Client: The target is 30S ribosomal protein S6 from Nitrososphaerota: MNIIFEVSTTNYDKDIEFVTNALEDLQKLCETENGFKFGKPVSRFGWTFFKLWITPNLHLKIDAEFSDMIKKAKGRKQNEKFTNFMSDFFASKECSVKLKITEED

The starting nanobody is: QGQLVESGGGLVQPGGSLRLSCADAGDTSRSLYMAWYRQAPGKERELVARILPSGRTYYADFVKGRFTISRDNAKSTLYLQMNSLKPEDTAMYYCARADLVPSGATYWGQGTRVTVSA

Consultant: Every structure and every verdict on binding here is a prediction rather than a measurement.

Client: Numbering sequentially along each chain, what does alanine in place of the binder's Ser54 do?

Consultant: It is predicted to be neutral. In CDR2, Ser54 makes two hydrogen bonds with the target's Glu65, one between the backbones. Alanine rests against Glu65 without either, while the binder's Val101 gains contact with target Asp88. Those bonds seem dispensable in this setting, but with no improvement, serine stays.

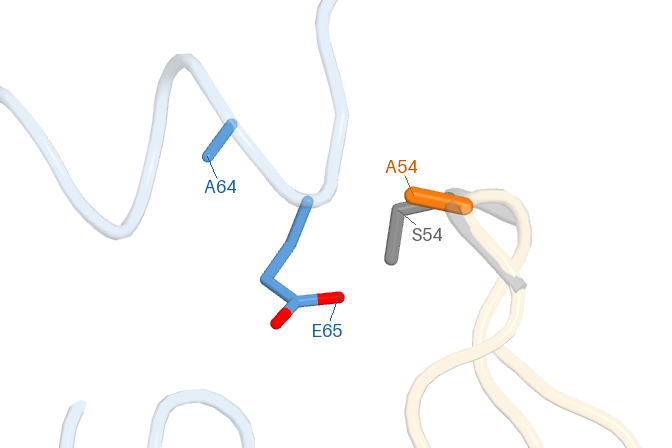
Alanine (orange) in place of Ser54 (gray), with target Ala64 and Glu65 in blue. The close-ups each come from a single predicted structure, whose polar contacts are dashed; the description keeps to bonds found in a majority of the models.

Client: What about tyrosine in place of Leu32?

Consultant: That variant ranks better. The CDR1 leucine lies against the target's Phe66 and Phe89. Tyrosine keeps both, reaches Leu29 and Met69, and hydrogen-bonds to Lys93. Its ring probably fills this hydrophobic patch more fully, with the hydroxyl suiting the polar edge. Elsewhere, the binder's Pro53 meets Met69, and its Arg50 trades packing against Leu29 for a salt bridge with target Glu31. Tyr32 is carried forward.

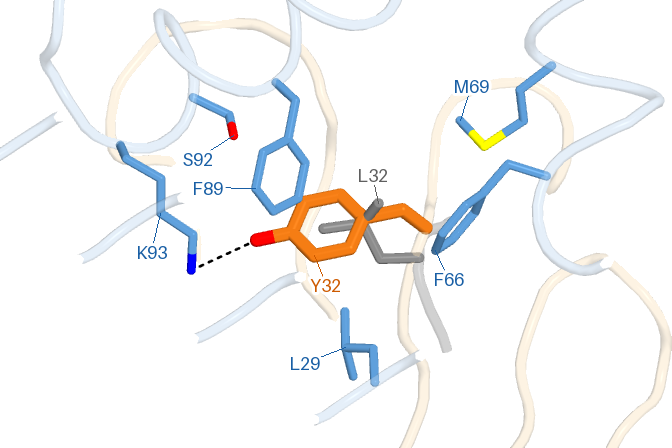
Tyrosine in place of Leu32, with target Leu29, Phe66, Met69, Phe89 and Lys93.

Client: And tyrosine in place of Ser54?

Consultant: It ranks worse than the best design so far. Both hydrogen bonds to the target's Glu65 disappear, and the ring only grazes Ala64 and Glu65, although the binder's Arg50 settles against target Leu29 again. Since alanine gives up the same bonds harmlessly, bulk is the likelier problem.

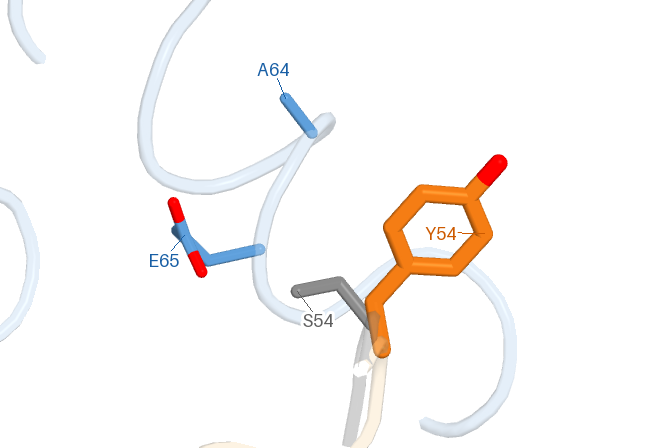
Tyrosine in place of Ser54, with target Ala64 and Glu65.

Client: How does threonine in place of Ser103 fare?

Consultant: It is predicted to be beneficial. This CDR3 serine brushes the target's Ser92 and Glu94, whereas threonine has no consistent contact, and the binder's Pro53 loses its packing against target Met69. The contacts do not explain the gain. Thr103 joins Tyr32 in the best design so far.

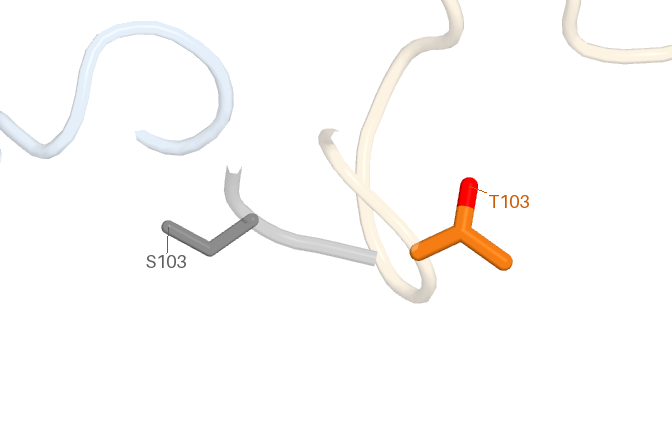
Threonine in place of Ser103, with the earlier binder overlaid on the new pose and no target residue near enough to draw.

Client: Suppose we put asparagine in place of Tyr32 and valine in place of Leu100?

Consultant: The pair ranks far worse. Tyr32 covers the hydrophobic patch, and Leu100 in CDR3 lies against the target's Met69, Phe85, Asp88 and Phe89. The variant cannot be placed reliably on the target, so its contacts are unknown. Both replacements are smaller and asparagine is polar, which may leave the patch poorly covered, but neither can be blamed alone.

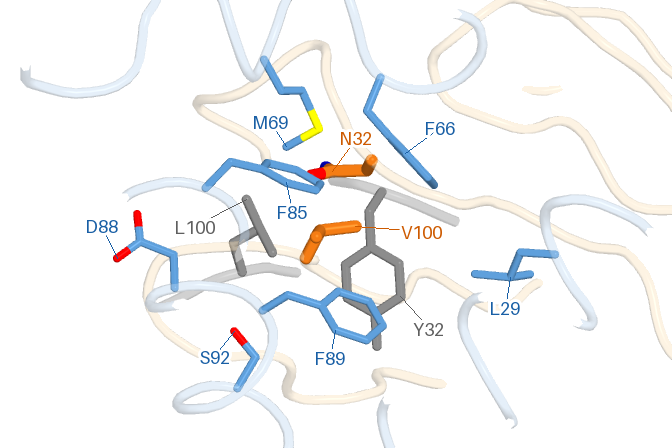
Asparagine in place of Tyr32 and valine in place of Leu100, overlaid on the earlier pose, with target Leu29, Phe66, Met69, Phe85 and Phe89.

Client: What about lysine in place of Asp99, with arginine in place of Val101?

Consultant: This variant is predicted to bind far worse. In CDR3, Val101 sits against the target's Asp88, Ala91 and Ser92, and its backbone hydrogen-bonds to Ser92. Arginine merely skims Ser92, and lysine loses Asp99's faint touch on that residue. Lost packing could be responsible, as could added positive charge near target Lys93.

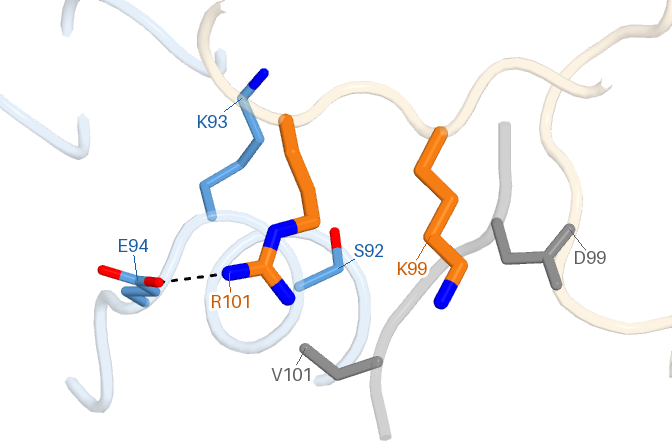
Lysine in place of Asp99 and arginine in place of Val101, with the earlier binder overlaid on the new pose beside target Ser92, Lys93 and Glu94.

Client: And tyrosine in place of Arg56?

Consultant: It is predicted to be strongly deleterious. Arg56 in CDR2 lies against the target's Glu31 and Glu65, forms salt bridges with both, and hydrogen-bonds to the backbone of Leu29. With tyrosine, no dependable complex emerges. A rigid, uncharged ring may fit poorly between those glutamates.

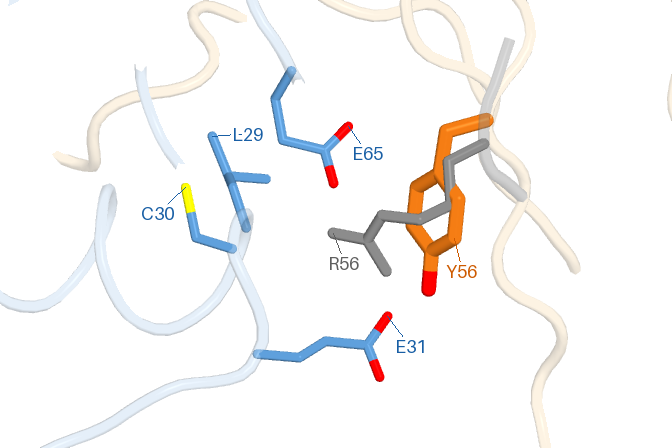
Tyrosine in place of Arg56, overlaid on the earlier pose, with target Leu29, Glu31 and Glu65.

Client: What happens with lysine in place of Arg50 and proline in place of Arg56?

Consultant: Together they rank far worse. Both CDR2 arginines hydrogen-bond to the target's Leu29 backbone and pair with Glu31; the variant's placement is uncertain. Lysine keeps the charge but lacks arginine's spread of hydrogen-bond donors, while proline may distort the loop. Either could account for the drop.

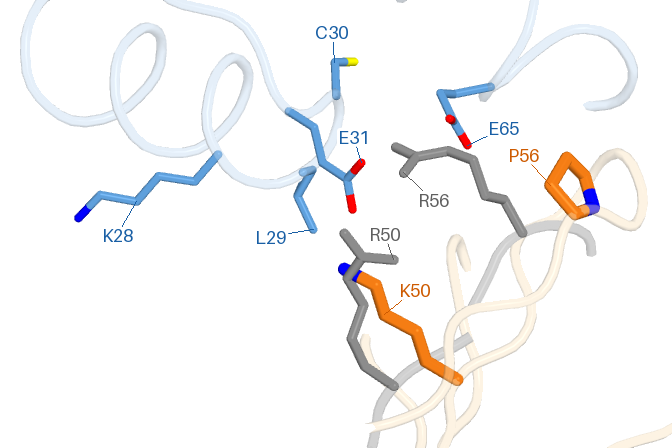
Lysine in place of Arg50 and proline in place of Arg56, with target Lys28, Leu29, Glu31 and Glu65.

Client: How about phenylalanine in place of Ser31?

Consultant: Predicted binding is far worse. This CDR1 serine only grazes the target's Met69, and the variant has no trustworthy pose. There may be too little room for a ring, though such a slight contact cannot establish that.

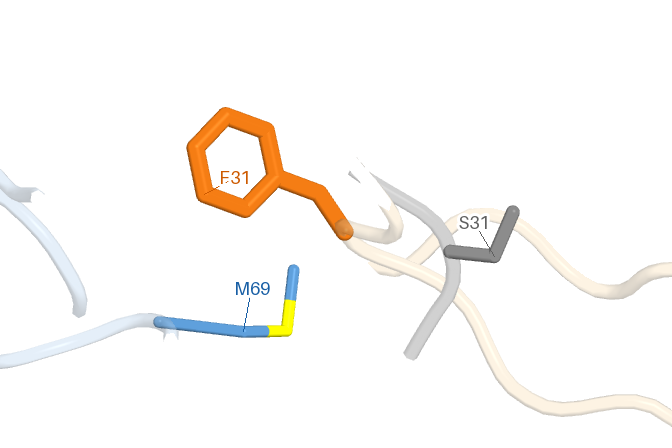
Phenylalanine in place of Ser31, overlaid on the earlier pose, with target Met69.

Client: What about isoleucine in place of Leu52 and serine in place of Arg56?

Consultant: This variant ranks better. In CDR2, isoleucine keeps leucine's contacts with the target's Leu29 and Glu65 and adds Phe66. Serine gives up arginine's salt bridges and its bond to Leu29, but hydrogen-bonds to Glu65. The binder's Pro53 also regains target Met69. Closer hydrophobic packing may offset the lost ion pairs, so position 56 need not be charged here. Neither substitution can take the credit alone, and both are carried forward.

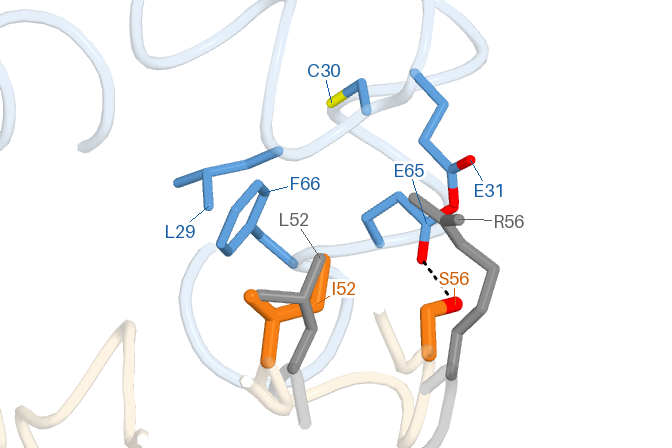
Isoleucine in place of Leu52 and serine in place of Arg56, with target Leu29, Glu31, Glu65 and Phe66.

Client: And arginine in place of Leu100?

Consultant: It ranks far worse than the best design so far. Leucine nestles against the target's Met69, Phe85, Asp88 and Phe89, whereas the arginine variant finds no convincing position. Despite the nearby aspartate, this surface is mostly nonpolar, and burying a charge there is probably costly.

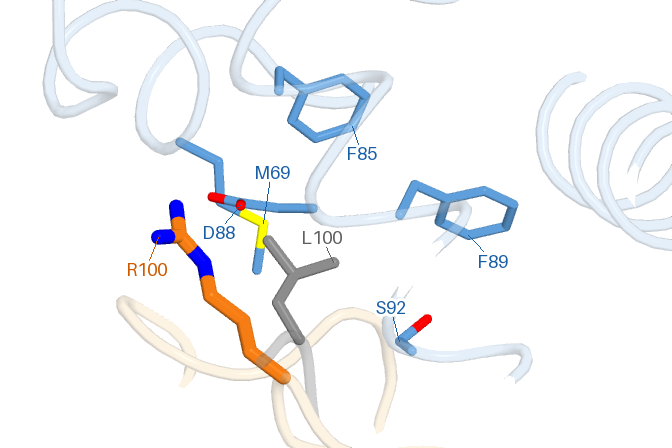
Arginine in place of Leu100, with target Met69, Phe85, Asp88 and Phe89.

Client: What does asparagine in place of Thr57 do?

Consultant: The substitution is predicted to be strongly deleterious. Either residue at this CDR2 position makes only glancing contact with the target's Glu31, so the contacts offer no explanation. Threonine's branched side chain might support the local backbone shape.

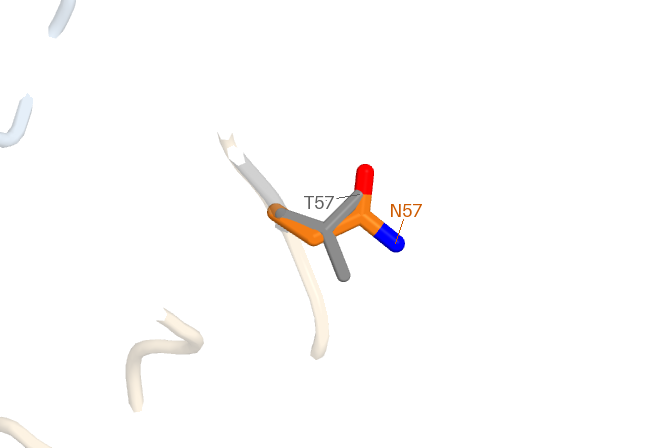
Asparagine in place of Thr57, with no target residue near enough to draw.

Client: How does histidine in place of Ser54 compare?

Consultant: It ranks far worse. Serine sits close enough to the target's Glu65 for their backbones to hydrogen-bond, and the histidine variant cannot be positioned with confidence. As with tyrosine, a ring probably crowds that close approach.

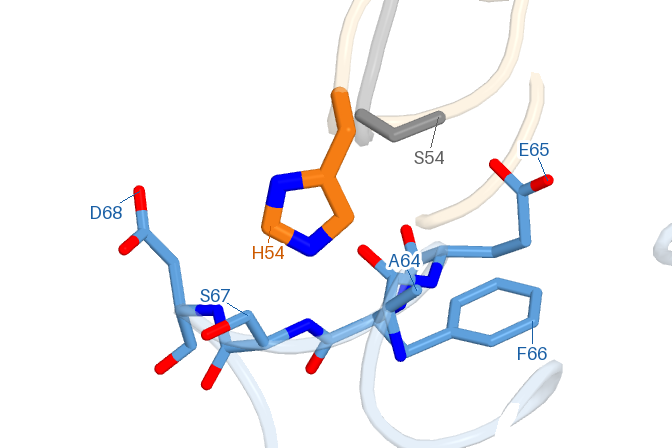
Histidine in place of Ser54, overlaid on the earlier pose, with target Ala64 through Asp68.

Client: And serine in place of Gly104?

Consultant: That variant is predicted to bind worse. The CDR3 glycine hardly reaches the target's Ser92. Serine presses against it and hydrogen-bonds to its backbone, but the binder's Val101 loses its own backbone bond to Ser92. The new bond may come at the expense of a better loop arrangement.

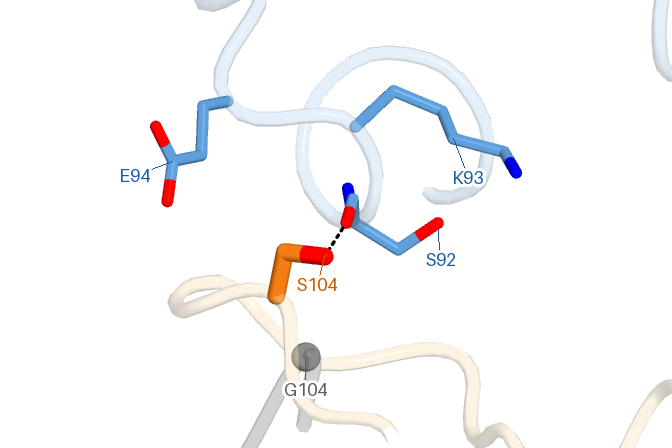
Serine in place of Gly104, with target Ser92, Lys93 and Glu94.

Client: What about arginine in place of Ser31, plus glutamate in place of Asp99?

Consultant: The combination ranks far worse. Ser31 lightly touches the target's Met69, and Asp99 its Ser92, while the variant yields no reliable interface. Both replacements are longer and might disturb CDR1 or CDR3, but their effects cannot be separated.

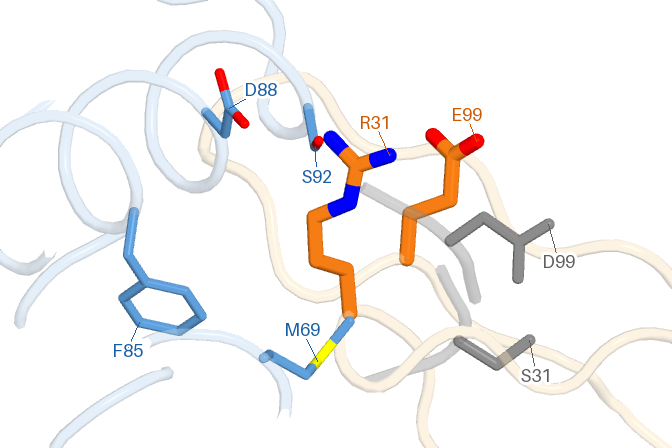
Arginine in place of Ser31 and glutamate in place of Asp99, overlaid on the earlier pose, with target Met69, Phe85, Asp88 and Ser92.

Client: And aspartate in place of Arg50?

Consultant: It is predicted to bind far worse. Arg50 lies along the target's Leu29 and hydrogen-bonds to its backbone; where the variant would sit is unclear. Aspartate is shorter, cannot donate that bond, and may be repelled by target Glu31.

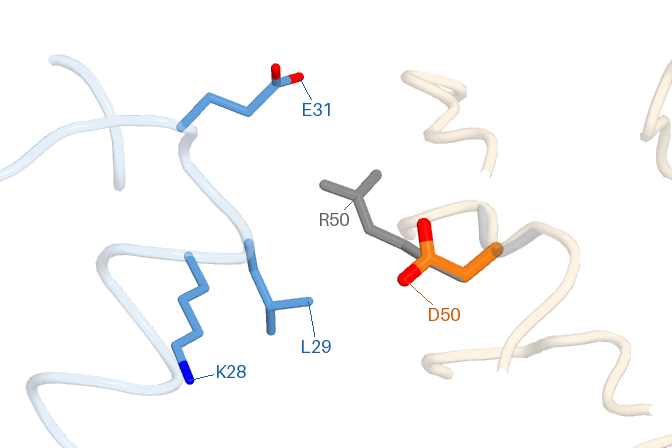
Aspartate in place of Arg50, overlaid on the earlier pose, with target Lys28, Leu29 and Glu31.

Client: What comes of asparagine in place of Arg30 with glycine in place of Ser54?

Consultant: This variant ranks far worse. Arg30 in CDR1 forms a salt bridge with the target's Asp88, and Ser54 bonds to Glu65. No credible pose shows what replaces these contacts. Asparagine removes the charge and glycine may loosen CDR2, so either or both could matter.

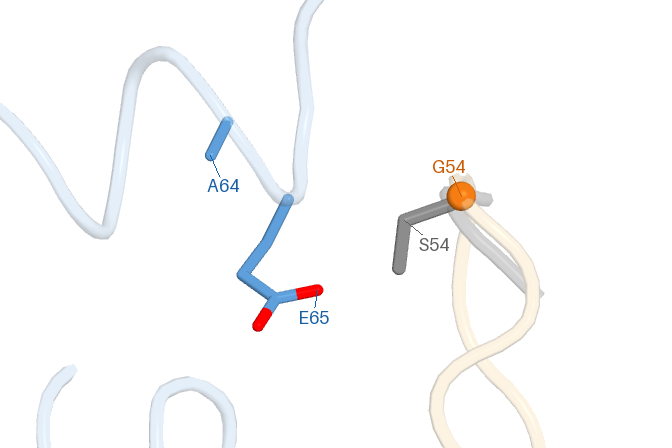
Glycine in place of Ser54, overlaid on the earlier pose, with target Ala64 and Glu65.

Client: How about asparagine in place of Gly104?

Consultant: It is predicted to be deleterious. Asparagine rests against the target's Ser92, which glycine only brushes. Since serine also adds contact yet ranks worse, the loop may prefer a backbone shape that glycine adopts more easily.

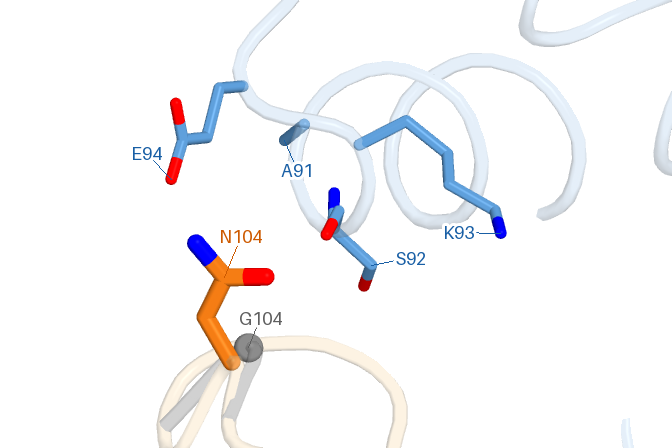
Asparagine in place of Gly104, with target Ala91, Ser92, Lys93 and Glu94.

Client: And threonine in place of Ser54?

Consultant: It ranks far worse. Threonine retains a hydroxyl that could in principle bond to the target's Glu65 as serine does, yet the variant has no well-defined placement. Even one extra methyl group so near the backbone may be too much.

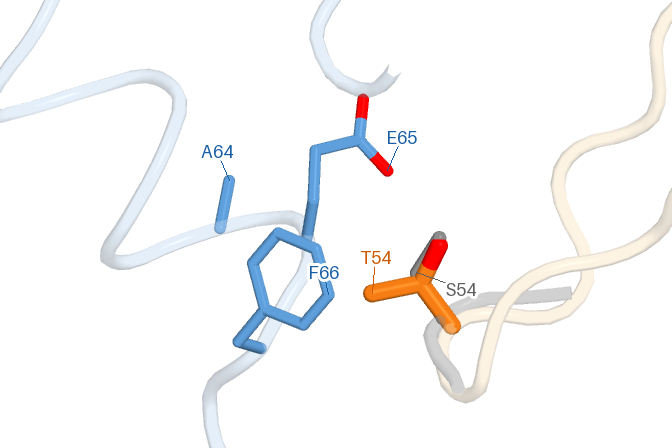
Threonine in place of Ser54, overlaid on the earlier pose, with target Ala64, Glu65 and Phe66.

Client: Which design is best overall?

Consultant: The one with tyrosine in place of Leu32, isoleucine in place of Leu52, serine in place of Arg56 and threonine in place of Ser103. It ranks far better than the start, and its interface is confidently predicted. Its sequence is: QGQLVESGGGLVQPGGSLRLSCADAGDTSRSYYMAWYRQAPGKERELVARIIPSGSTYYADFVKGRFTISRDNAKSTLYLQMNSLKPEDTAMYYCARADLVPTGATYWGQGTRVTVSA

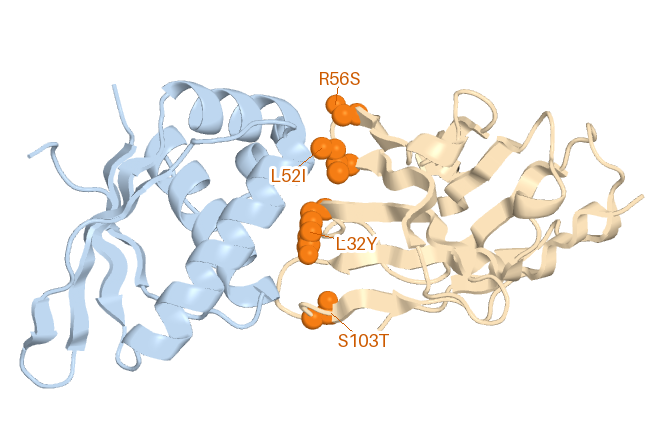
The whole final complex, with the target pale blue, the binder pale orange and side chains that differ from the start as orange spheres.

Client: So what does this target want from a binder?

Consultant: The predictions favor hydrophobic cover for the target's helical surface at Leu29, Phe66, Met69, Phe85 and Phe89. The binder supplies it through aromatic Tyr32, which also bonds to target Lys93, and aliphatic Leu100, supported by Tyr33, Ile52 and Pro53. Around that core, they favor Arg50 at the target's Leu29 backbone, Arg30 opposite Asp88, Val101 against Ser92, and small side chains at binder positions 54 and 56 facing Glu65. The evidence for Arg30, Ile52, Ser56 and Val101 comes only from paired substitutions.

In the binder, they disfavor arginine at 100, aspartate at 50, rings at 31, 54 or 56, and branching at 54. They also prefer Thr57, Thr103 and Gly104, which scarcely meet the target, so a residue with little contact is not necessarily free to change.